User: What are the target and the starting design, and how do they fit together?

Model: The target is the probable GTP-binding protein EngB from unclassified Deltaproteobacteria, and the binder is a nanobody, numbered sequentially along its chain.

Target: MKITSAEFITSVYPQGKYPAGNYPEVAFAGRSNVGKSSLINTLVNRKGLAKTSASPGKTQSINFYLINQVVYFVDLPGYGYAKVPHQVQRQWSPLIEEYCRTRKKLCGVIVILDARIPPTPLDRALIQWLADLSLPTFIVMTKVDKISKNKSAQARRRIAEALAISPEEICPFSAHTGAGKKELWQKIMHLPGVSHNSKRAEPH

Starting design: QVQLVESGGGLVQAGGSLRLSCAASGFTYGRYRAYWYRQAPGKEREWVAAINYDSDYIEYADSVKGRFTISRDNAKNTVYLQMNSLKPEDTAVYYCYVWNIGRYWGQGTQVTVSA

Computed backbone of the complex, before any changes:
């Protein structure tokens, strides 16, 4: 994928307004510090476009980026970075739930897992919840540069077993080396809503 | 193991109708978004229609709007494509495609529309 533009559009806070553009949307989800911002920046050949939230307790937001003037990349708040009171059974931001339930142009969600550990119970709960919404979900395992090729293949099989999917459905990725970047772009551009909309670039 | 079985393809004269079916089985998560694609000889596979599990999101390619209707019967795990006012340019292999966590293609069913 050749990147001709990558622009920050807006941050959406609780009760905020989503951008008015009629572009297909691809969302990125993952635990805090999984490397979500680095993955987004690597995909779009930018340093520092997507930024990591620095502190627990800081007001969470959803960040919209317009890529090549044809698709929104939607950076969802990280989850699982702080323990929440027992009465909060889902440990991800309500912003994620509101966005995923209501945004009609959302074509799919990329869930980013750390290749060095098994999917956490919260990762699995989010993935199940996205499946309950009938949202196409694509699994990326990141930080594969931090383990051997044998351990990477082993992690891929273990994650696939834990999620009850074929290992081929999991995309290995490294923001440090760029491994998996071409494959991930191919999969994004072949997401059903993205492929039919990206050829028509909405002007307004 | 997920399996998709398409049926209902065939030969029809222009202006005619066909109904395609896609019977799905073997899903771990149970809920899936479904799609119809088609591929004419020498052409790239193109998206035709999409439907989510609850049928409250439905979308069509411009080339088929008003002529094709996607639907589903979740009790039968079956997705349908009703194709009306068929044109020769609708001639293609039609594929069922489903996605939740994993992505699965059917083997396809041939639709041929004669002038």
């Amino acid at each position: 994928m050749k990147i001709t533009s990558a622009e920050f559009i807006t941050s959406v806070y609780p009760q905020g307004k989503y951008p008015a553009g009629n572009y297909p949307e691809v969302a990125f989800a993952g635990r805090s510090n999984v490397g979500k911002s680095s993955l987004i920046n690597t995909l779009v050949n930018r340093k520092g476009l997507a930024k990591t939230s620095a502190s627990p307790g800081k007001t969470q937001s959803i960040n919209f980026y317009l890529i090549n003037q044809v698709v929104y990349f939607v950076d969802l708040p990280g989850y699982g970075y702080a323990k929440v009171p027992h009465q909060v059974q889902r440990q991800w931001s309500p912003l994620i739930e509101e966005y995923c339930r209501t945004r009609k142009k959302l074509c799919g969600v990329i869930v980013i897992l750390d290749a060095r550990i098994p999917p956490t119970p919260l990762d699995r709960a989010l993935i199940q919840w996205l499946a309950d919404l009938s949202l196409p979900t694509f699994i990326v395992m990141t930080k594969v540069d931090k383990i051997s090729k044998n351990k990477s293949a082993q992690a891929r099989r273990r994650i696939a077993e834990a999620l009850a999917i074929s290992p081929e459905e999991i995309c290995p990725f490294s923001a440090h080396t760029g491994a998996g970047k071409k494959e991930l772009w191919q999969k994004i551009m072949h997401l059903p809503g993205v492929s039919h909309n990206s050829k028509r670039a909405e002007p307004h | 193991q997920v399996q998709l079985v398409e049926s209902g393809g065939g030969l029809v004269q222009a202006g005619g109708s066909l109904r395609l079916s896609c019977a799905a089985s073997g899903f771990t998560y149970g809920r899936y978004r479904a799609y119809w694609y088609r591929q004419a000889p020498g052409k790239e596979r193109e998206w035709v229609a999409a439907i989510n599990y609850d049928s409250d999101y439905i979308e069509y390619a411009d080339s088929v709007k008003g002529r094709f209707t996607i639907s589903r019967d979740n009790a039968k795990n079956t997705v349908y494509l009703q194709m009306n006012s068929l044109k020769p340019e609708d001639t293609a292999v039609y594929y069922c495609y489903v996605w939740n966590i994993g992505r699965y293609w059917g083997q396809g069913t041939q639709v041929t529309v004669s002038a």

All structures and binding effects here are computed, and only experiments could confirm them. The binder's CDR3 loop pairs its backbone with a target strand at Thr137, with nonpolar side chains on either side. CDR1 lies against the target's Gln128 to Ser134 and reaches Leu163 and Ala164. The binder's Tyr35, Trp47 and Glu59 meet the target's Pro192 and His196.

User: The first trial puts glutamate in place of Tyr29 and tryptophan in place of Arg31, both in CDR1. What happens?

Model: Tyr29 rests on the target's Gln128 and Ala131 and hydrogen-bonds to its Leu163 backbone, while Arg31 bonds to its Asp132 backbone. Predicted affinity falls sharply, and no reliable pose emerges. Losing an aromatic ring and an arginine together probably removes too much support, though their effects cannot be separated.

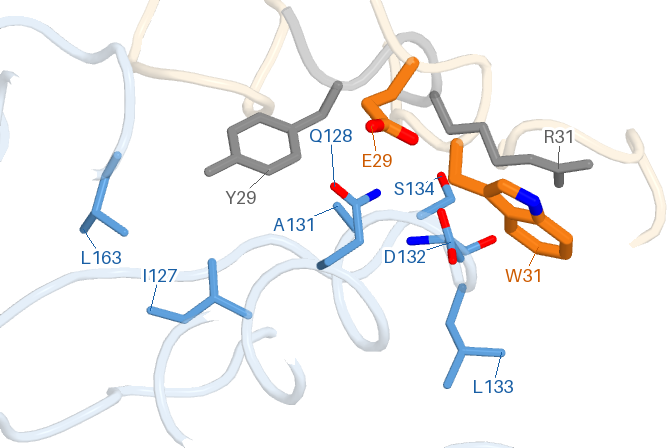
Glu29 and Trp31 overlaid on the earlier pose near the target's Ala131 and Asp132, with old side chains gray, new ones orange and target residues blue. Each close-up shows one of several predicted models, with close polar atoms joined by dashes; some don't hold up in repeat predictions, and the text doesn't count them.

User: What about phenylalanine in place of Tyr29, with histidine in place of Tyr53 in CDR2?

Model: Tyr29 makes its bond to the target's Leu163 through its hydroxyl, and Tyr53 bonds through its backbone to the target's Ser134. This is a much poorer predicted binder, with no dependable placement. Phenylalanine keeps the ring but lacks the hydroxyl, which may matter, although histidine could also be responsible.

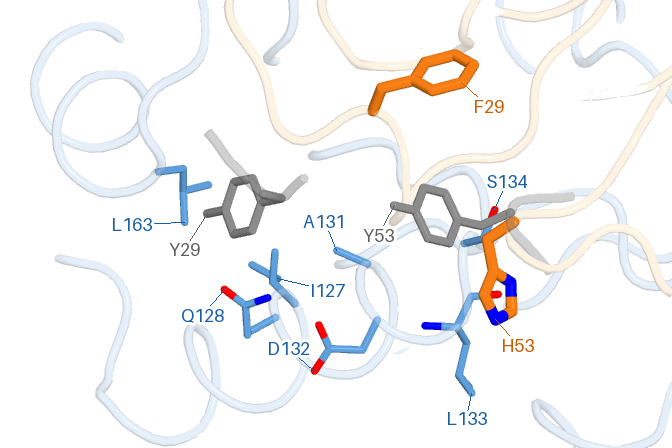
Phe29 and His53 overlaid on the earlier pose near the target's Ser134 and Leu163.

User: And tryptophan in place of Tyr32, with phenylalanine in place of Tyr57?

Model: These tyrosines, in CDR1 and CDR2, only graze the target's Ser134 and Lys104, respectively. Predicted affinity falls. Trp32 still just brushes Ser134, and Phe57 makes no lasting contact. Such marginal contacts do not explain the loss.

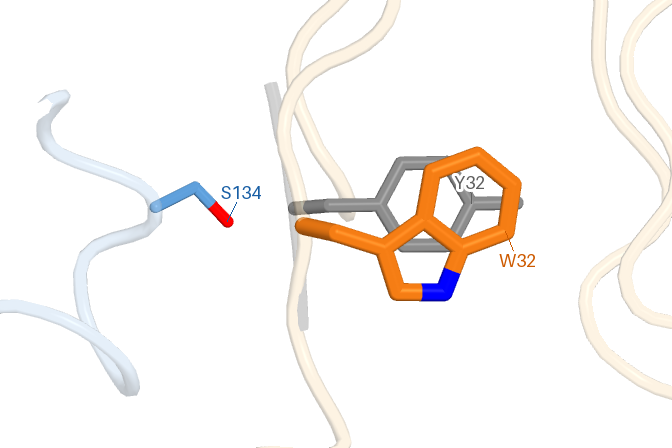
Trp32 beside the target's Ser134.

User: In CDR3, how does valine in place of Ile101 fare, together with alanine in place of Arg103?

Model: Ile101 sits against the target's Ile127, Ala131, Thr137 and Ile165. Arg103 forms a salt bridge with the target's Glu169 but also lies near its positively charged Lys187. Predicted affinity rises, and both changes carry forward.

Val101 nestles among the target's Ile127, Ile139 and Ile165, and Ala103 bonds to Glu169 through its backbone. The binder's Gly102 adds a backbone bond with Thr137, Tyr29 reaches Ile127, and Arg31 gains a backbone bond to Ser134 as Tyr53 loses one. Smaller side chains may let the loop settle closer, and removing a charge repulsion may help, but neither change is tested alone.

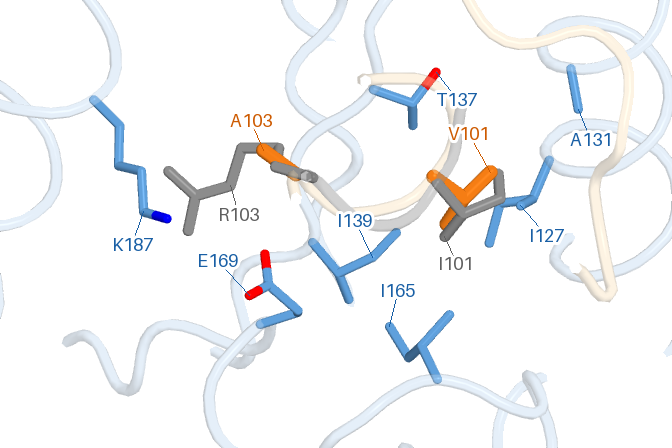
Val101 and Ala103 with the target's Ile127, Ile139, Ile165, Glu169 and Lys187.

User: From there, what about glutamine in place of Tyr53 and leucine in place of Val101?

Model: Tyr53 now only skims the target's Ser134, while Val101 occupies the cluster of target isoleucines. The result is a far poorer predicted binder whose pose is uncertain. Leucine is longer and branches differently, so it may fit the cluster badly, though glutamine could contribute.

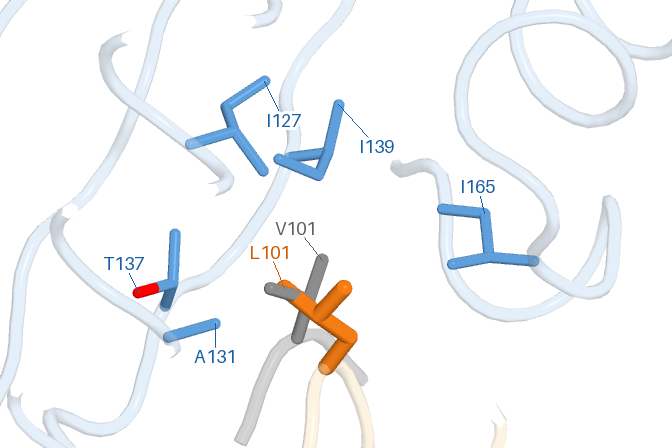
Leu101 near the target's Ile127, Ile139 and Ile165.

User: What does valine in place of Arg31 do by itself?

Model: Arg31 lies along the target's Asp132, bonds to that residue's backbone, and uses its own backbone to bond to Ser134. Predicted affinity falls steeply. Val31 touches Ala131 and Asp132 but makes neither bond. The binder's Tyr32 and Arg33 gain backbone bonds to Ser134, while Tyr29 stops packing on Leu163. This spot seems to need a long hydrogen-bond donor, and arginine's charge may also suit the acidic Asp132.

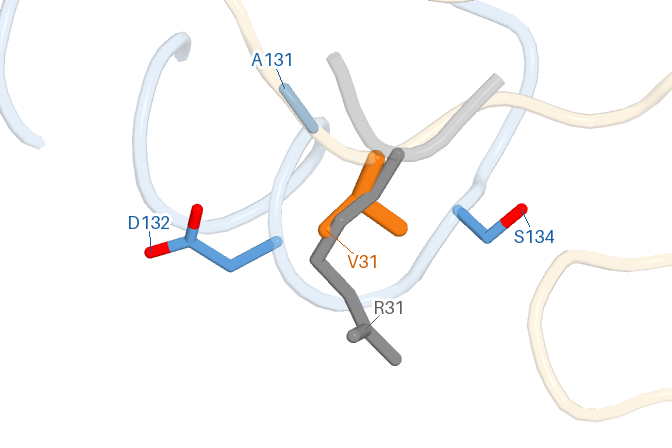
Val31 with the target's Ala131, Asp132 and Ser134.

User: How about asparagine in place of Tyr29 and valine in place of Arg33?

Model: Tyr29 now contacts the target's Ile127, Gln128, Ala131, Leu163 and Ile165. Arg33, also in CDR1, bonds to the target's Ser134 backbone and leans on Pro136. Predicted affinity falls a long way, and the binder has no clear placement. Both replacements are probably too short to reproduce those contacts.

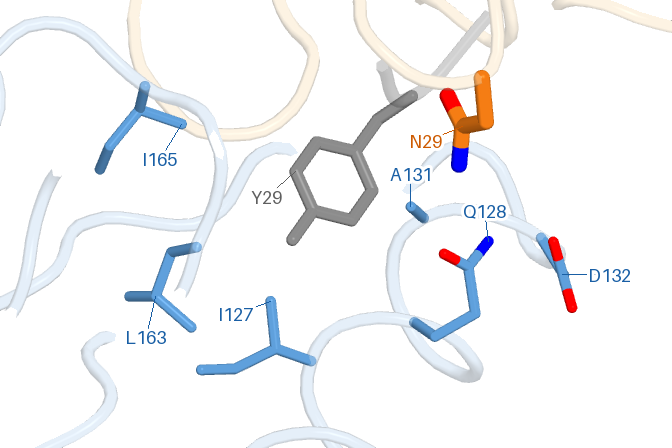
Asn29 near the target's Ile127, Gln128, Ala131 and Leu163.

User: And serine in place of Tyr29, with phenylalanine in place of Tyr35?

Model: Tyr29 fills that same patch, and Tyr35, at the end of CDR1, rests on the target's Pro192. The pair makes a much poorer predicted binder, without a trustworthy pose. Serine has a hydroxyl but presumably lacks the bulk and reach to stand in for tyrosine. Phenylalanine's share is unknown.

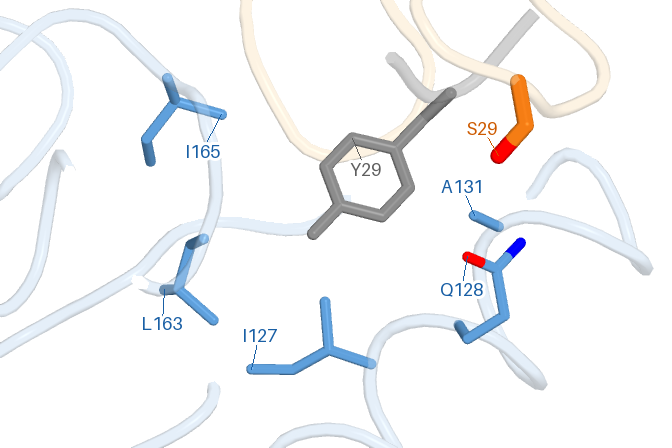
Ser29 overlaid on the earlier pose near the target's Gln128, Ala131 and Leu163.

User: What happens with valine in place of Tyr35 alone?

Model: The tyrosine's packing partner is the target's Pro192. With valine, predicted affinity falls. Val35 still touches Pro192, and the binder's Tyr37, Tyr97 and Trp105 even gain contacts with the target's His190. Valine may cover the proline less well, but the contacts alone do not account for the decline.

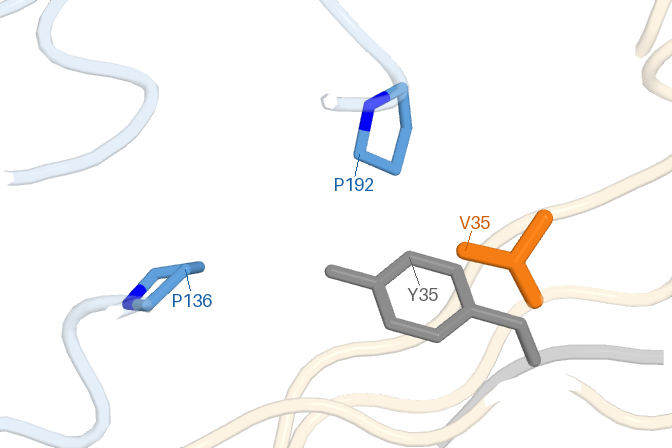
Val35 with the target's Pro136 and Pro192.

User: Suppose valine in place of Tyr35 comes with lysine in place of Tyr104?

Model: Tyr35 meets the target's Pro192, and Tyr104 in CDR3 lies against its Glu169. This is a poorer predicted binder than the best design so far. Val35 keeps the proline contact, but Lys104 hardly reaches Glu169 despite their opposite charges. The binder's Tyr37 gains His190 and Trp47 gains Pro192, while Tyr29 loses its packing on Leu163. Lysine evidently does not make up for valine's predicted cost.

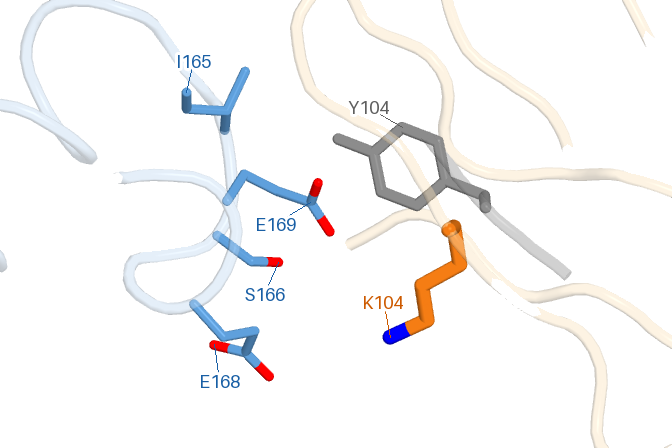
Lys104 near the target's Ile165, Glu168 and Glu169.

User: What of asparagine in place of Glu59 and phenylalanine in place of Asn100?

Model: Glu59 in CDR2 just brushes the target's His196. Asn100 in CDR3 touches the target's Ala131, bonds to its backbone, and pairs backbone to backbone with Thr137. Predicted affinity falls heavily, leaving the pose unresolved. A large ring may crowd the strand pairing, although the change at 59 cannot be excluded.

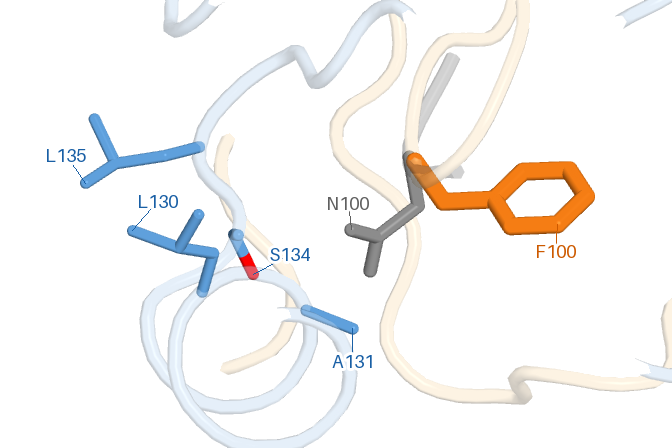
Phe100 near the target's Ala131, Ser134 and Leu135.

User: And alanine in place of Glu59, with asparagine in place of Tyr104?

Model: Glu59 has only its light contact with the target's His196, while Tyr104 covers the target's Glu169. The variant is a far poorer predicted binder. Ala59 merely grazes the target's Pro203, and Asn104 holds no steady contact. Losing the ring against Glu169 is a plausible cause, but Glu59 may matter more than its contacts suggest.

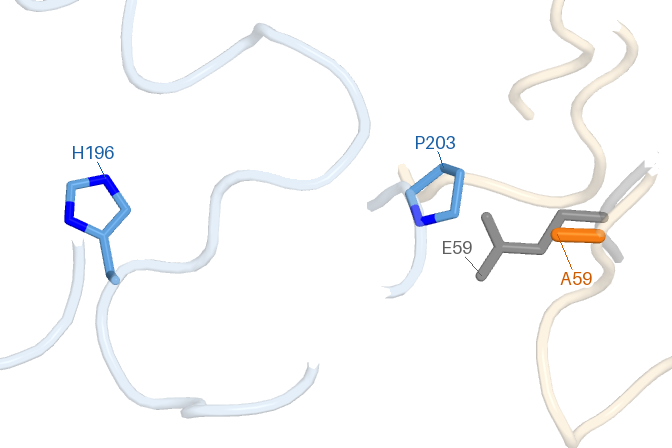
Ala59 with the target's His196 and Pro203.

User: What does threonine in place of Tyr29 do alone?

Model: Tyr29 bridges the target's helix at Ile127 to Ala131 and its Leu163 and Ile165, bonding to the Leu163 backbone. Predicted affinity falls sharply, and no convincing pose remains. Here the loss belongs to this position alone. A short side chain probably cannot span the patch, which fits the other short replacements, while the phenylalanine trial leaves open whether a ring is enough.

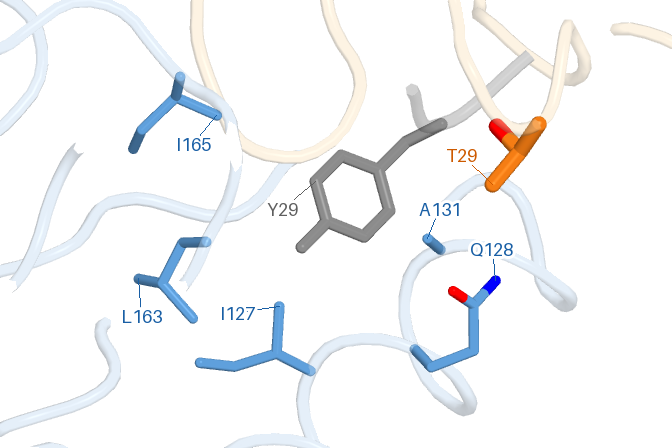
Thr29 overlaid on the earlier pose near the target's Ile127, Ala131, Leu163 and Ile165.

User: How does phenylalanine in place of Tyr35 fare with histidine in place of Val101?

Model: Tyr35 sits on the target's Pro192, and Val101 among its Ile127, Ile139 and Ile165. The outcome is a much poorer predicted binder that cannot be placed reliably. A polar ring seems ill suited to those isoleucines, but Phe35 also appears in an earlier losing pair, so either could be at fault.

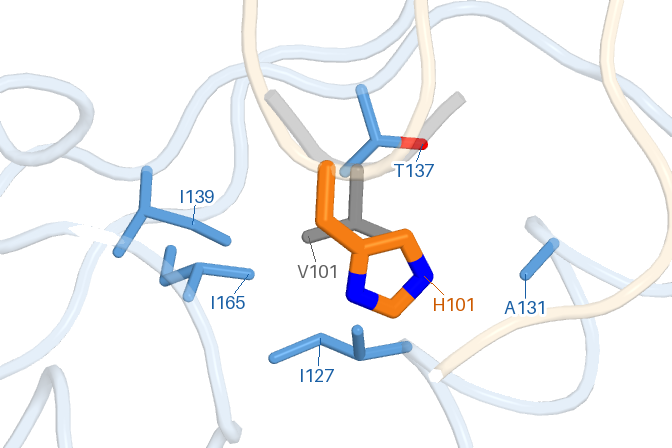
His101 overlaid on the earlier pose near the target's Ile127, Ile139 and Ile165.

User: What about leucine in place of Tyr35 and methionine in place of Trp99?

Model: Tyr35 contacts the target's Pro192, and Trp99 in CDR3 contacts its Pro136 and Leu191. Together the changes give a better predicted binder, and both are kept.

Leu35 stays on Pro192, while Met99 touches Pro136, Phe138, Leu191 and Pro192. The binder's Tyr37 and Tyr97 gain the target's His190, and Ala103 gains Phe138. Flexible aliphatic chains may follow this nonpolar surface better than two rigid rings, though the credit cannot be divided.

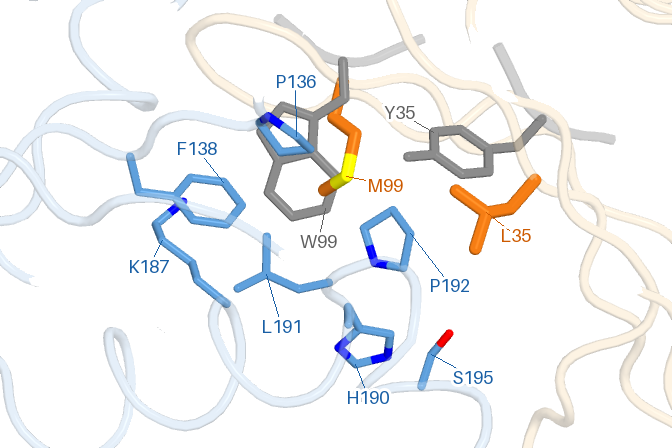
Leu35 and Met99 with the target's Pro136, Phe138, Leu191 and Pro192.

User: On that design, what about lysine in place of Tyr97 and leucine in place of Tyr104?

Model: These tyrosines flank CDR3 and rest on the target's His190 and Glu169, respectively. Predicted affinity falls greatly, with no well-defined pose. Both flat rings are lost, and lysine brings a positive charge toward a region containing the target's Lys187, so several causes are possible.

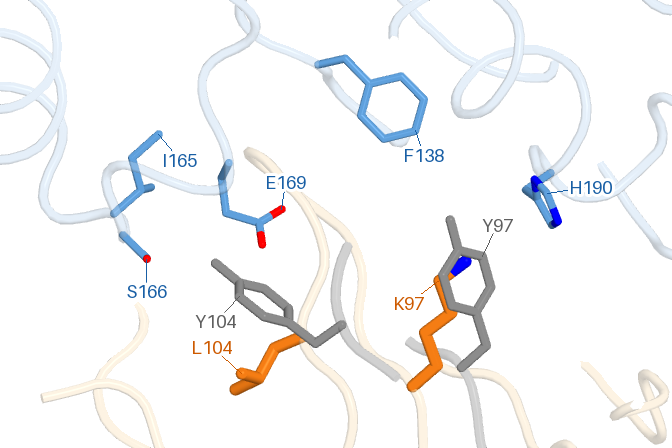
Lys97 and Leu104 near the target's His190 and Glu169.

User: And tryptophan in place of Asn100, with phenylalanine in place of Tyr104?

Model: Asn100 engages the target's Ala131 and Thr137, and Tyr104 its Glu169. This is a far poorer predicted binder, and its placement is unclear. As with phenylalanine at 100, bulk beside the strand pairing may be the trouble, though Tyr104's missing hydroxyl could count too.

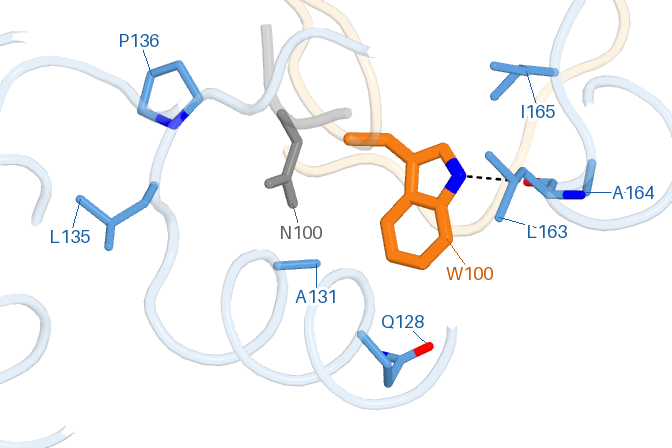
Trp100 near the target's Ala131, Leu135 and Pro136.

User: What happens with threonine in place of Asn100?

Model: Asn100 packs against and bonds to the target's Ala131, besides pairing with Thr137. Predicted affinity rises, and the change is kept. Thr100 retains the backbone bond with Thr137 but gives up the Ala131 contacts, so added contacts do not explain the gain. Small, beta-branched threonine favors an extended backbone and may steady the pairing.

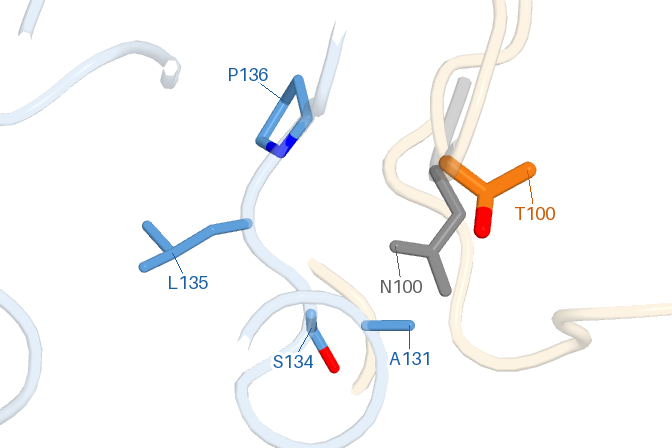
Thr100 with the target's Ala131, Ser134, Leu135 and Pro136.

User: Which design comes out best, and what does this target want?

Model: The best design carries Leu35, Met99, Thr100, Val101 and Ala103. It is a far better predicted binder than the start, with a confidently modelled interface.

Final design: QVQLVESGGGLVQAGGSLRLSCAASGFTYGRYRALWYRQAPGKEREWVAAINYDSDYIEYADSVKGRFTISRDNAKNTVYLQMNSLKPEDTAVYYCYVMTVGAYWGQGTQVTVSA

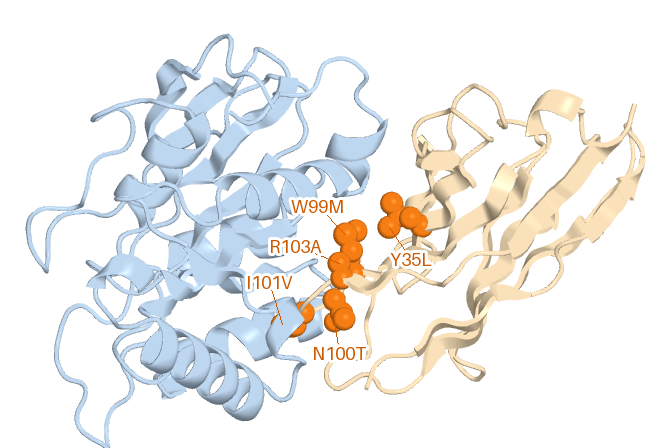
The whole final complex, with the target pale blue, the binder pale orange and side chains that differ from the start as orange spheres.

The predictions favor a compact CDR3 whose backbone pairs with the target's Thr137 through binder positions 100 and 102. Threonine suits 100, valine at 101 fits the target's isoleucine cluster, and alanine at 103 lies against its Phe138. Leucine at 35 and methionine at 99 together cover the nonpolar surface from the target's Pro136 to Pro192.

In CDR1, they favor Tyr29 spanning the target's Ala131 and Leu163, and Arg31 bonding around Asp132 and Ser134. The binder's Arg33, Tyr97 and Tyr104 also appear worth keeping, though they change only in pairs.

The clearest things to avoid are short side chains at 29 and 31 and valine at 35. Paired changes also argue against large rings at 100 and leucine or histidine at 101.